Editing a minibinder against an Asp23/Gls24 family protein

The target is an Asp23/Gls24 family envelope stress response protein from Peptostreptococcaceae.

Target sequence: MENNNCGQIKISNEVVSTIAWIAALEVEGVESSQSIADKLLKNNGVKIQLEEEVVTVDIMVVVKFGFAIPDVAFKVQENVKNAVETMTGLDVSQVNIHVQGVSFKKDKEEAKKN

Starting binder: SSEDRAARILSRLMRLLKKNKKAEEVVIEILEAMAENSPSPKVRKLARAILERPRISKKKFKKFMQMMFHFVKAGQFNEESVKELIEILQ

Modelled complex:
């Protein structure tokens, strides 16, 4: 096993992806239909690439109806980059936002509480 | 600010600890990364204090979360507010 290529031996992809996902869900207009716990288990909505201490983050989001996709995507990029850098000290060079679609669904948090 | 953002995300991480035991290990790893590697001294200090209090009572936890939310909402995540947050964890 290689120790690491980034020089940050204690910071796993799971740490970065979890922070990134929470930061994305905070942005108004991002659909939060899956619980954070479910995303931690699957880790399918965020992809982390660590190359020589440089982090690339790819995030798949669904945007709520009535929000401008470019505005939401820009805010997600900004929030994710800042959160990851402030919390982990890693240098985030790119945050790529992949908008999968638009959601017309109601509040999923109520369905989760049943 | 970047520190207000970190405090807000930490607040959500702390809720995961209370709600989901499977998420607990990841949240602890995040707190460890914050304590060791965050460029913000306030973020490092707060993360260390949380990690050293694994047996905090529900009453203290609720008070901590309410105060954290208050400071983040007001944009007052500074040295004085971090000290108050840490004192609640005592």
């Amino acid at each position: 096993m290689e120790n690491n290529n980034c020089g940050q031996i204690k910071i796993s992809n799971e740490v970065v992806s979890t922070i990134a996902w929470i930061a994305a869900l905070e942005v108004e207009g991002v659909e939060s239909s899956q619980s954070i716990a479910d995303k931690l288990l699957k880790n399918n909505g965020v992809k982390i690439q660590l190359e020589e201490e440089v982090v690339t983050v790819d995030i798949m989001v669904v945007v709520k109806f009535g929000f401008a996709i470019p505005d939401v995507a820009f805010k997600v990029q900004e929030n994710v980059k800042n959160a990851v850098e402030t919390m982990t000290g890693l240098d985030v060079s790119q945050v790529n936002i992949h908008v999968q679609g638009v959601s017309f669904k109601k509040d999923k948090e109520e369905a989760k509480k049943n | 600010s970047s520190e207000d953002r970190a405090a807000r995300i930490l607040s959500r991480l702390m809720r995961l600890l209370k709600k989901n035991k499977k998420a607990e290990e990841v949240v602890i790893e995040i707190l460890e990364a914050m304590a060791e590697n965050s460029p913000s001294p306030k973020v490092r200090k707060l993360a260390r204090a949380i990690l050293e209090r694994p047996r905090i009572s529900k009453k203290k936890f609720k008070k901590f979360m309410q105060m954290m939310f208050h400071f983040v909402k007001a944009g007052q995540f500074n040295e004085e507010s971090v000290k108050e947050l840490i004192e609640i964890l005592q």

Nothing here is measured: all structures and effects on binding are a model's predictions.

1. Problem: What's the predicted effect on binding of changing the binder's loop residue Pro39 to Arg? Solution: Positive. Proline only rests against target Thr86. Arginine forms salt bridges with target Glu85 and Asp91 and hydrogen bonds to the backbone of Glu85, Gly89 and Leu90. Its long, positive side chain appears well matched to this acidic patch. This variant becomes the parent, the design on which further edits build.

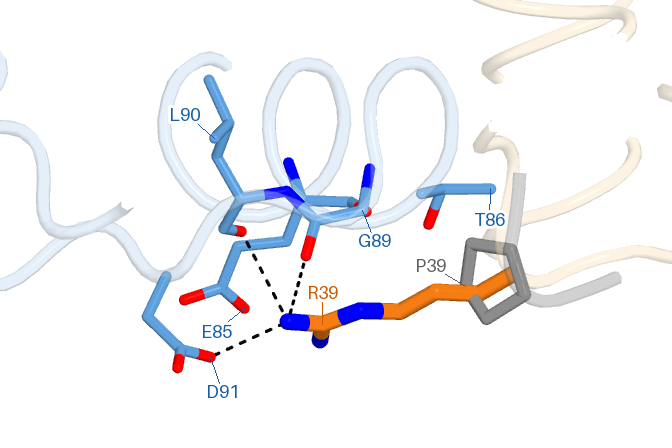
Pro39 to Arg, with the old side chain gray, the new one orange, and target Glu85, Thr86, Gly89, Leu90 and Asp91 blue. Only one of the repeated predictions is pictured each time, with dashes for its possible hydrogen bonds; the text goes by what most predictions agree on, which may be fewer bonds.

2. Problem: What happens to binding when the binder carries Arg12 to Ile in helix 1 and Lys22 to Phe in helix 2? Solution: It probably deteriorates sharply. Isoleucine keeps arginine's contact with target Ile22, while phenylalanine lies against target Thr18 instead of Leu41. Both edits remove a positive charge facing an acidic target, which may matter, but their effects cannot be separated. The parent stays.

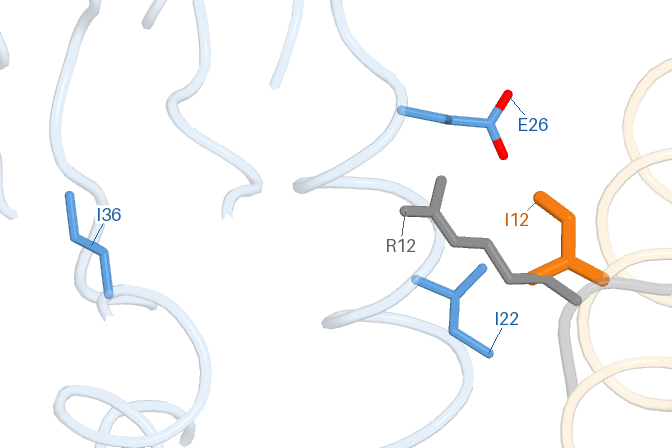
Arg12 to Ile, near target Ile22, Glu26 and Ile36.

3. Problem: Would Arg39 to Gln, in the binder's loop, help or hurt the predicted interaction? Solution: Hurt, badly. Glutamine makes no lasting contact, so the salt bridges to target Glu85 and Asp91 and the backbone hydrogen bonds vanish. Being polar is apparently not enough here without arginine's reach and charge. Arg39 stays.

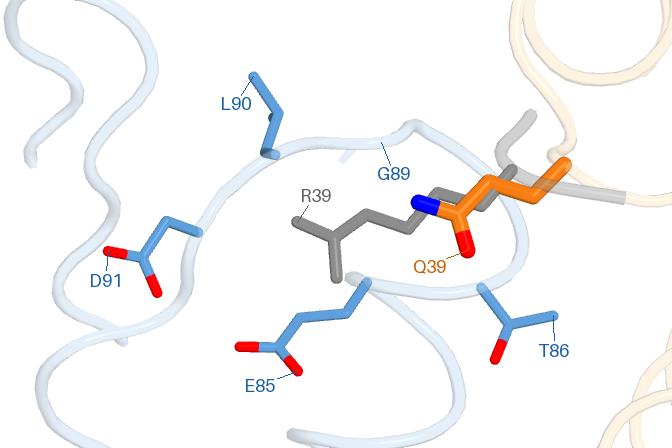
Arg39 to Gln, near target Glu85, Gly89 and Asp91.

4. Problem: What's the predicted effect of Glu32 to Gln, in the binder's second helix? Solution: Neutral. Neither side chain touches the target consistently, which probably explains why removing this charge matters so little. The parent keeps Glu32.

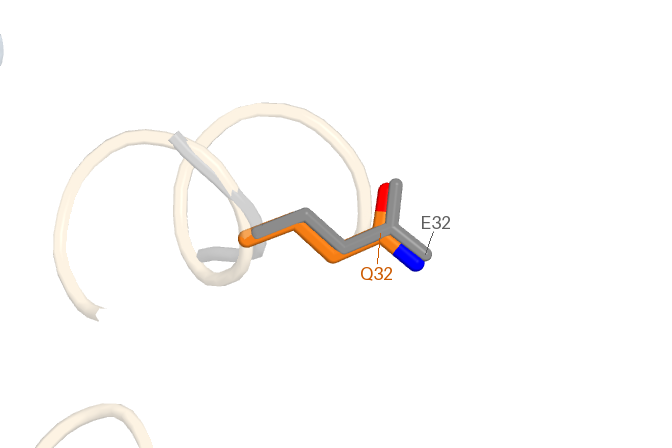
Glu32 to Gln, with no target residue close enough to draw.

5. Problem: What happens to binding with Leu13 to Val in helix 1 and Lys22 to Asn in helix 2? Solution: It probably deteriorates greatly, and the binder can no longer be placed reliably. In the parent, Leu13 meets target Ile22 and Lys22 meets target Leu41. Both replacements are shorter and less suited to helices, so either could loosen the fit. Neither is kept.

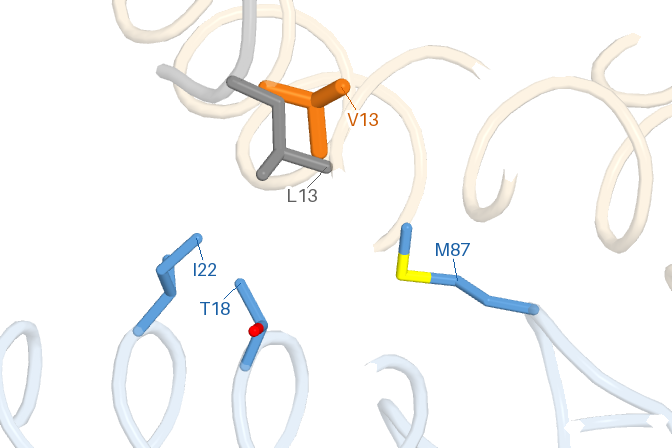
Leu13 to Val, near target Thr18, Ile22 and Met87.

6. Problem: Would Ala23 to Pro and Glu29 to Lys, both in helix 2, help or hurt the predicted interaction? Solution: Hurt. Lysine turns a like-charge encounter with target Glu14 into a salt bridge, but gives up glutamate's hydrogen bond to target Ser12 and its contact with Val15. Proline loses alanine's faint touch on target Leu40 and may distort the helix. The new salt bridge does not rescue the pair, and the parent stands.

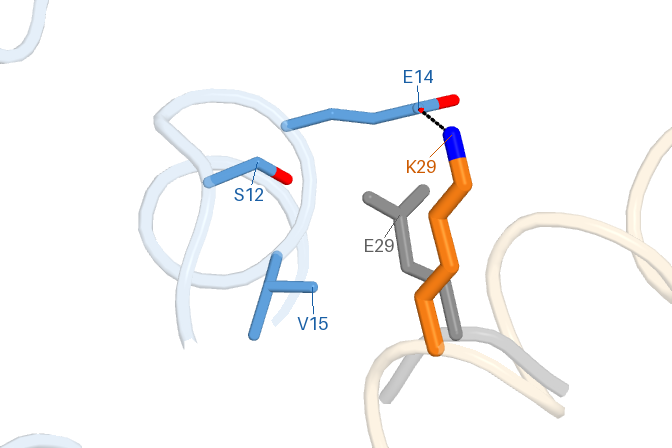
Glu29 to Lys, near target Ser12, Glu14 and Val15.

7. Problem: What's the predicted effect of Arg8 to Asn in helix 1 with Ser38 to Leu in the loop? Solution: Strongly negative, leaving no dependable binding arrangement. Asparagine cannot reproduce arginine's salt bridge to target Glu26, and leucine lacks the hydroxyl with which serine can bond to the backbone of target Thr86. Either loss could be responsible, and both edits are dropped.

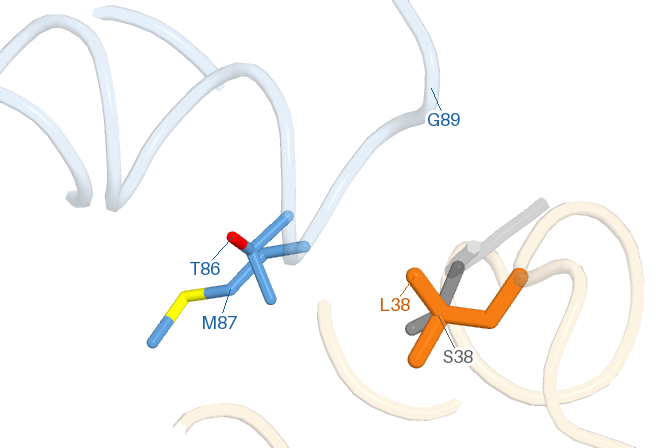
Ser38 to Leu, near target Thr86, Met87 and Gly89.

8. Problem: What happens to binding with Leu16 to Lys in helix 1 and Asn20 to Gln in the following loop? Solution: It probably deteriorates severely, and the binder's position becomes uncertain. Leu16 nestles against target Ile36 and Ala37, whereas Asn20 only grazes target Ala37 and Leu41. A charge on that nonpolar surface is the likelier culprit, though neither edit is tested alone. The parent remains.

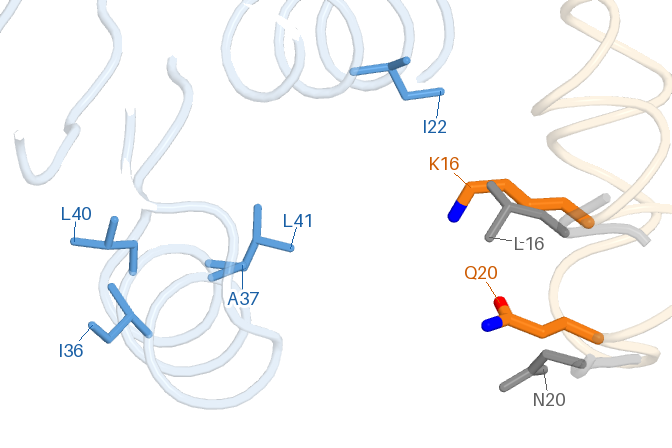
Leu16 to Lys and Asn20 to Gln, near target Ile36, Ala37, Leu40 and Leu41.

9. Problem: Would Arg8 to Gln in helix 1 and Glu36 to Met in helix 2 help or hurt the predicted interaction? Solution: Hurt. Neutral glutamine only brushes target Glu26, where arginine forms a salt bridge. Methionine loses glutamate's marginal contact with target Ile9 and finds no replacement. The missing salt bridge is a plausible cause, and the variant is set aside.

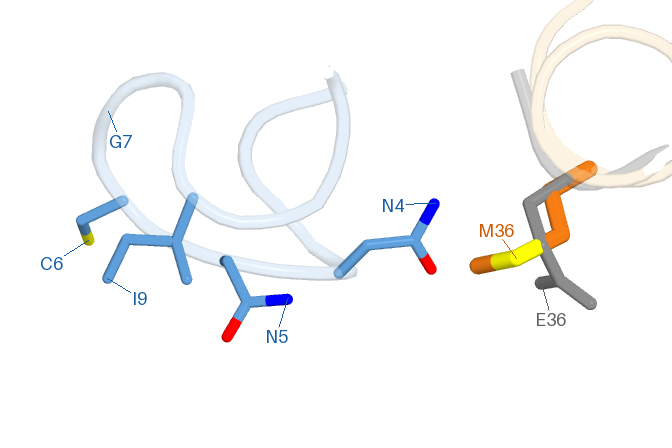
Glu36 to Met, near target Cys6, Gly7 and Ile9.

10. Problem: What's the predicted effect of changing the binder's Ile9 to Tyr, in helix 1? Solution: Strongly negative, with no trustworthy placement on the target. Isoleucine fits among target Ile22, Ala23 and Met87. A large ring with a polar tip probably cannot be accommodated in that hydrophobic space. The binder keeps Ile9.

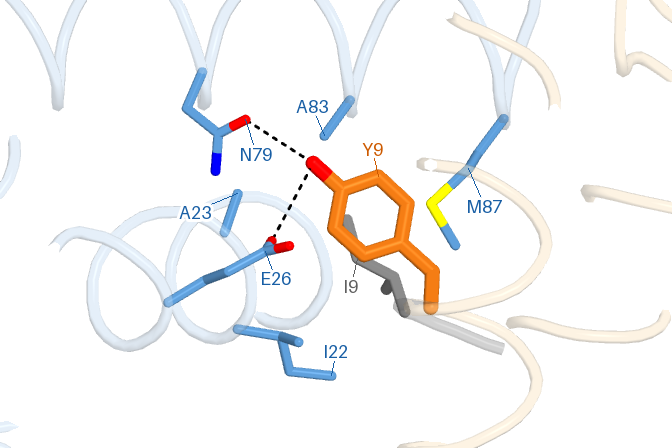
Binder Ile9 to Tyr, near target Ile22, Ala23 and Met87.

11. Problem: What happens to binding with Ala33 to Val and Glu36 to Asn, both in helix 2? Solution: It probably improves. Alanine reaches only target Ile11, while valine also reaches Val15 and Thr88. Asparagine settles against target Ile9, which glutamate merely skims, and binder Asn37 trades target Ile11 for Thr88. Closer packing seems to explain the gain, although the credit cannot be divided. Both edits enter the parent.

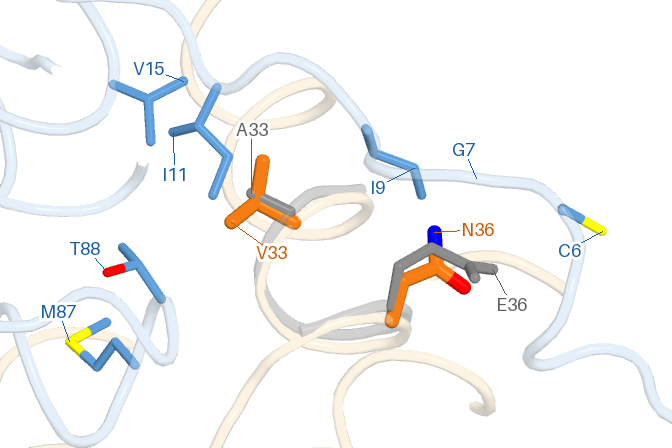
Ala33 to Val and Glu36 to Asn, near target Ile9, Ile11, Val15 and Thr88.

12. Problem: Would Leu13 to Lys in helix 1 and Arg39 to Lys in the loop help or hurt the predicted interaction? Solution: Hurt, severely, and no convincing complex emerges. The first edit puts a charge where leucine meets target Ile22. The second keeps the charge that suits target Glu85 and Asp91, but removes the guanidinium group, a versatile hydrogen bond donor. Either may do the damage, and the parent is unchanged.

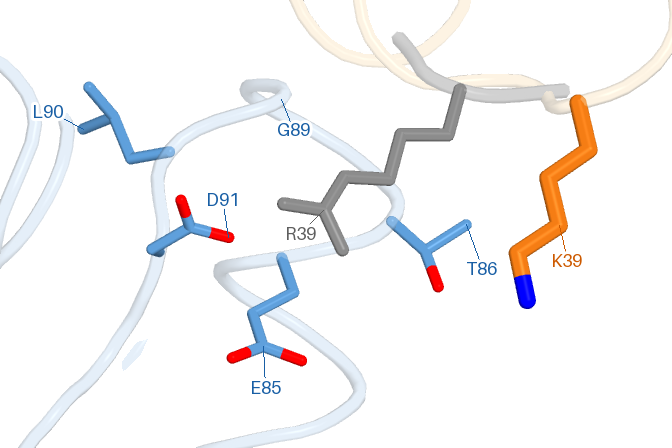
Arg39 to Lys, overlaid on the earlier design's pose, near target Glu85, Gly89 and Asp91.

13. Problem: What's the predicted effect of Leu13 to Met in helix 1 with Val33 to Tyr in helix 2? Solution: Strongly negative. Methionine still meets target Ile22, and tyrosine still meets target Ile11, Val15 and Thr88, although binder Asn37 loses Thr88. These contacts hardly explain so large a drop, but crowding by the ring is one possibility. Leu13 and Val33 stay.

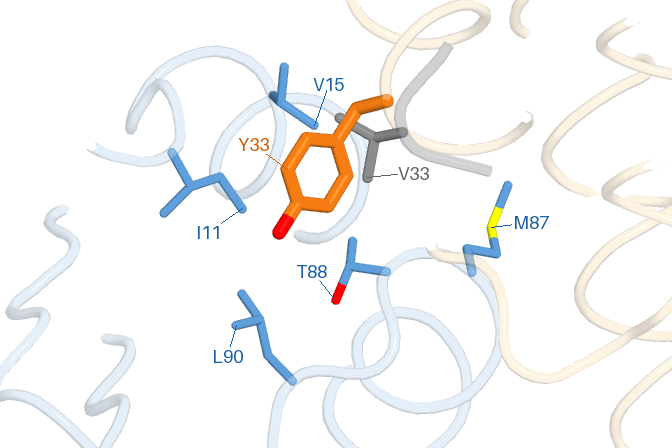
Val33 to Tyr, near target Ile11, Val15 and Thr88.

14. Problem: What happens to binding with Arg8 to Gln in helix 1 and Ser38 to Gly in the loop? Solution: It probably deteriorates. The salt bridge to target Glu26 disappears again. Serine bonds to the backbone of target Thr86 and leans on Met87, whereas glycine makes only glancing contact from Thr86 to Gly89 and may leave the loop floppier. Neither edit is carried forward.

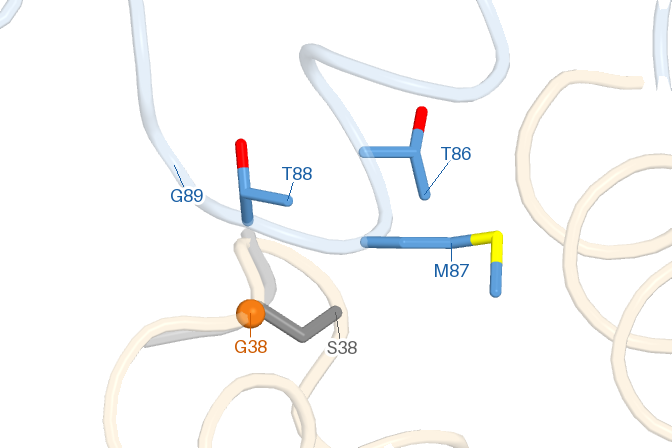
Ser38 to Gly, near target Thr86, Met87, Thr88 and Gly89.

15. Problem: Would Ile30 to Leu in helix 2 and Arg39 to Lys in the loop help or hurt the predicted interaction? Solution: Hurt, greatly. Leucine retains target Val15 and Ile19 but loses Thr18. Lysine scarcely reaches target Glu85 and Thr86, forming none of arginine's salt bridges or hydrogen bonds. This suggests that charge alone is insufficient at position 39, though the leucine may share the blame. The parent holds.

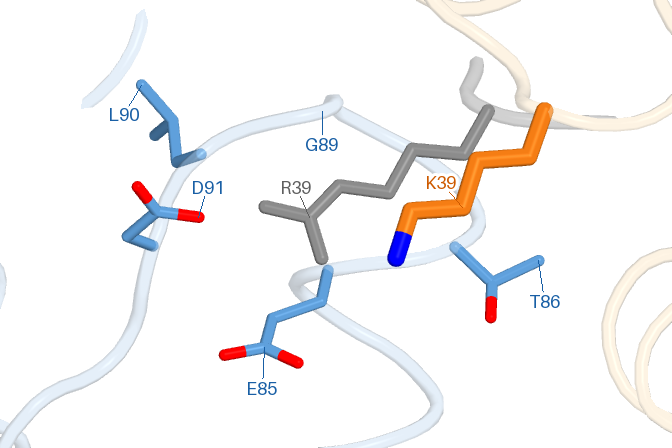
Arg39 to Lys, near target Glu85, Thr86 and Asp91.

16. Problem: What's the predicted effect of the binder's Ser2 to Leu and Ile9 to Met, both in helix 1? Solution: Strongly negative. Leucine exchanges a light touch on target Thr86 for packing against Asn82. Methionine keeps target Ile22, Ala23 and Met87 and adds Ile19. However, binder Arg5 loses target Ala83 and binder Leu13 loses target Ile22, so the larger side chains may disturb how the helix sits. Both edits are discarded.

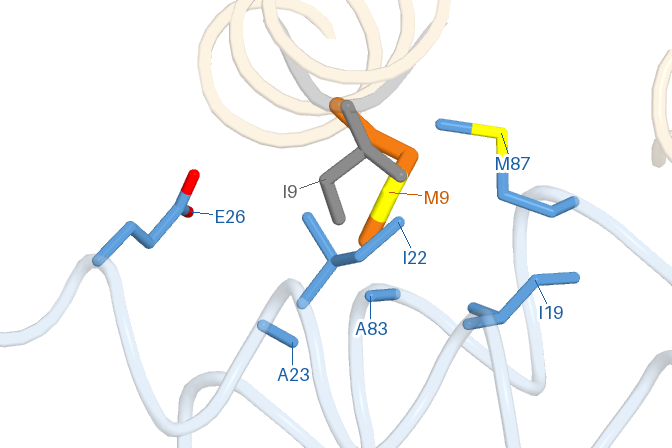
Binder Ile9 to Met, near target Ile19, Ile22, Ala23 and Met87.

17. Problem: What happens to binding with Val26 to Leu and Asn37 to Arg, both in helix 2? Solution: It probably improves. Leucine keeps valine's contacts with target Glu14 and Thr18 and extends to Leu40. Where asparagine simply rests on target Thr88, arginine bonds to that residue's backbone, lies along Ile11 and forms a salt bridge with Glu53. Extra reach plausibly helps at both positions, and the pair joins the parent.

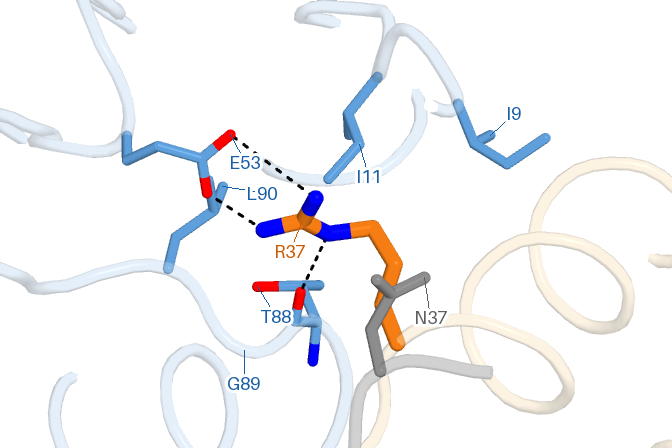
Asn37 to Arg, near target Ile11, Glu53 and Thr88.

18. Problem: Would Glu29 to Ser in helix 2 and Ser38 to Leu in the loop help or hurt the predicted interaction? Solution: Hurt, badly, and the binder docks differently. Ser29 lacks glutamate's hydrogen bond to target Ser12 and only brushes Val15. Leu38 loses both the bond to target Thr86 and the contact with Met87. These polar links may help position the binder, and the parent keeps them.

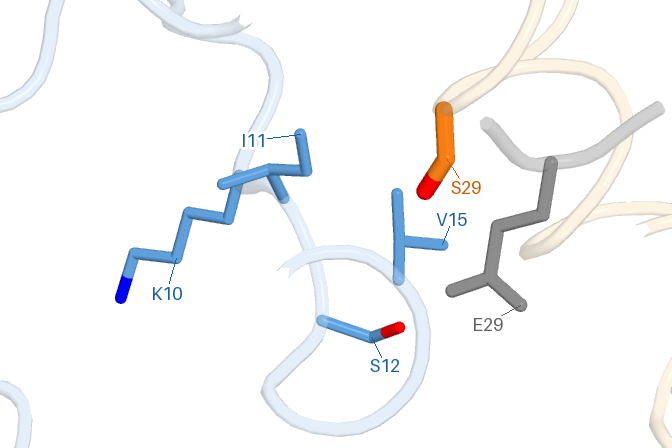
Glu29 to Ser, near target Ile11, Ser12 and Val15.

The best design is variant 17, which carries Val26 to Leu, Ala33 to Val, Glu36 to Asn, Asn37 to Arg and Pro39 to Arg. It is predicted to bind far better than the starting binder, with a confidently modelled interface.

Final binder: SSEDRAARILSRLMRLLKKNKKAEELVIEILEVMANRSRSPKVRKLARAILERPRISKKKFKKFMQMMFHFVKAGQFNEESVKELIEILQ

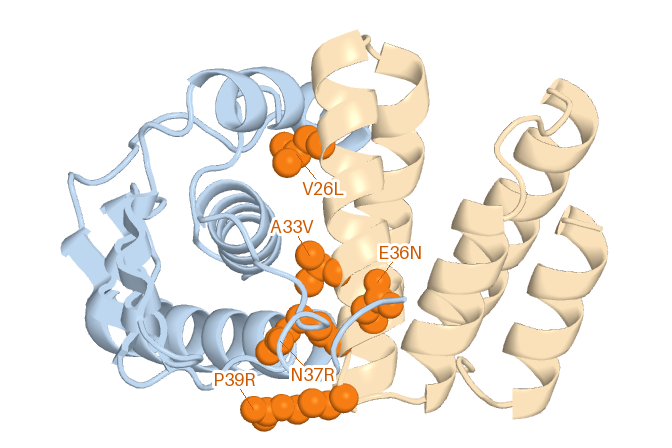
The final complex, with the target pale blue, the binder pale orange and the side chains that differ from the start as orange spheres.

The predictions favor medium-sized aliphatic side chains on the target's hydrophobic surface. Binder Ile9 and Leu13 cover target Ile22, binder Leu16 and Leu26 reach target Leu40, and binder Ile30 and Val33 cover target Val15, with Val33 also meeting Ile11 and Thr88.

Around that core, they favor arginines facing acidic residues: binder Arg39 for target Glu85, Asp91 and the nearby backbone, Arg37 for target Glu53, and Arg8 for target Glu26. Binder Ser38 and Glu29 supply hydrogen bonds to target Thr86 and Ser12, and the compact, neutral Asn36 fits against target Ile9.

They disfavor tyrosine at binder position 9 and glutamine in place of Arg39. On the less certain evidence of paired edits, they also disfavor lysine at binder positions 13, 16 and 39, a bulky ring at 33, proline within helix 2, and replacing Arg8, Leu13 or Ser38.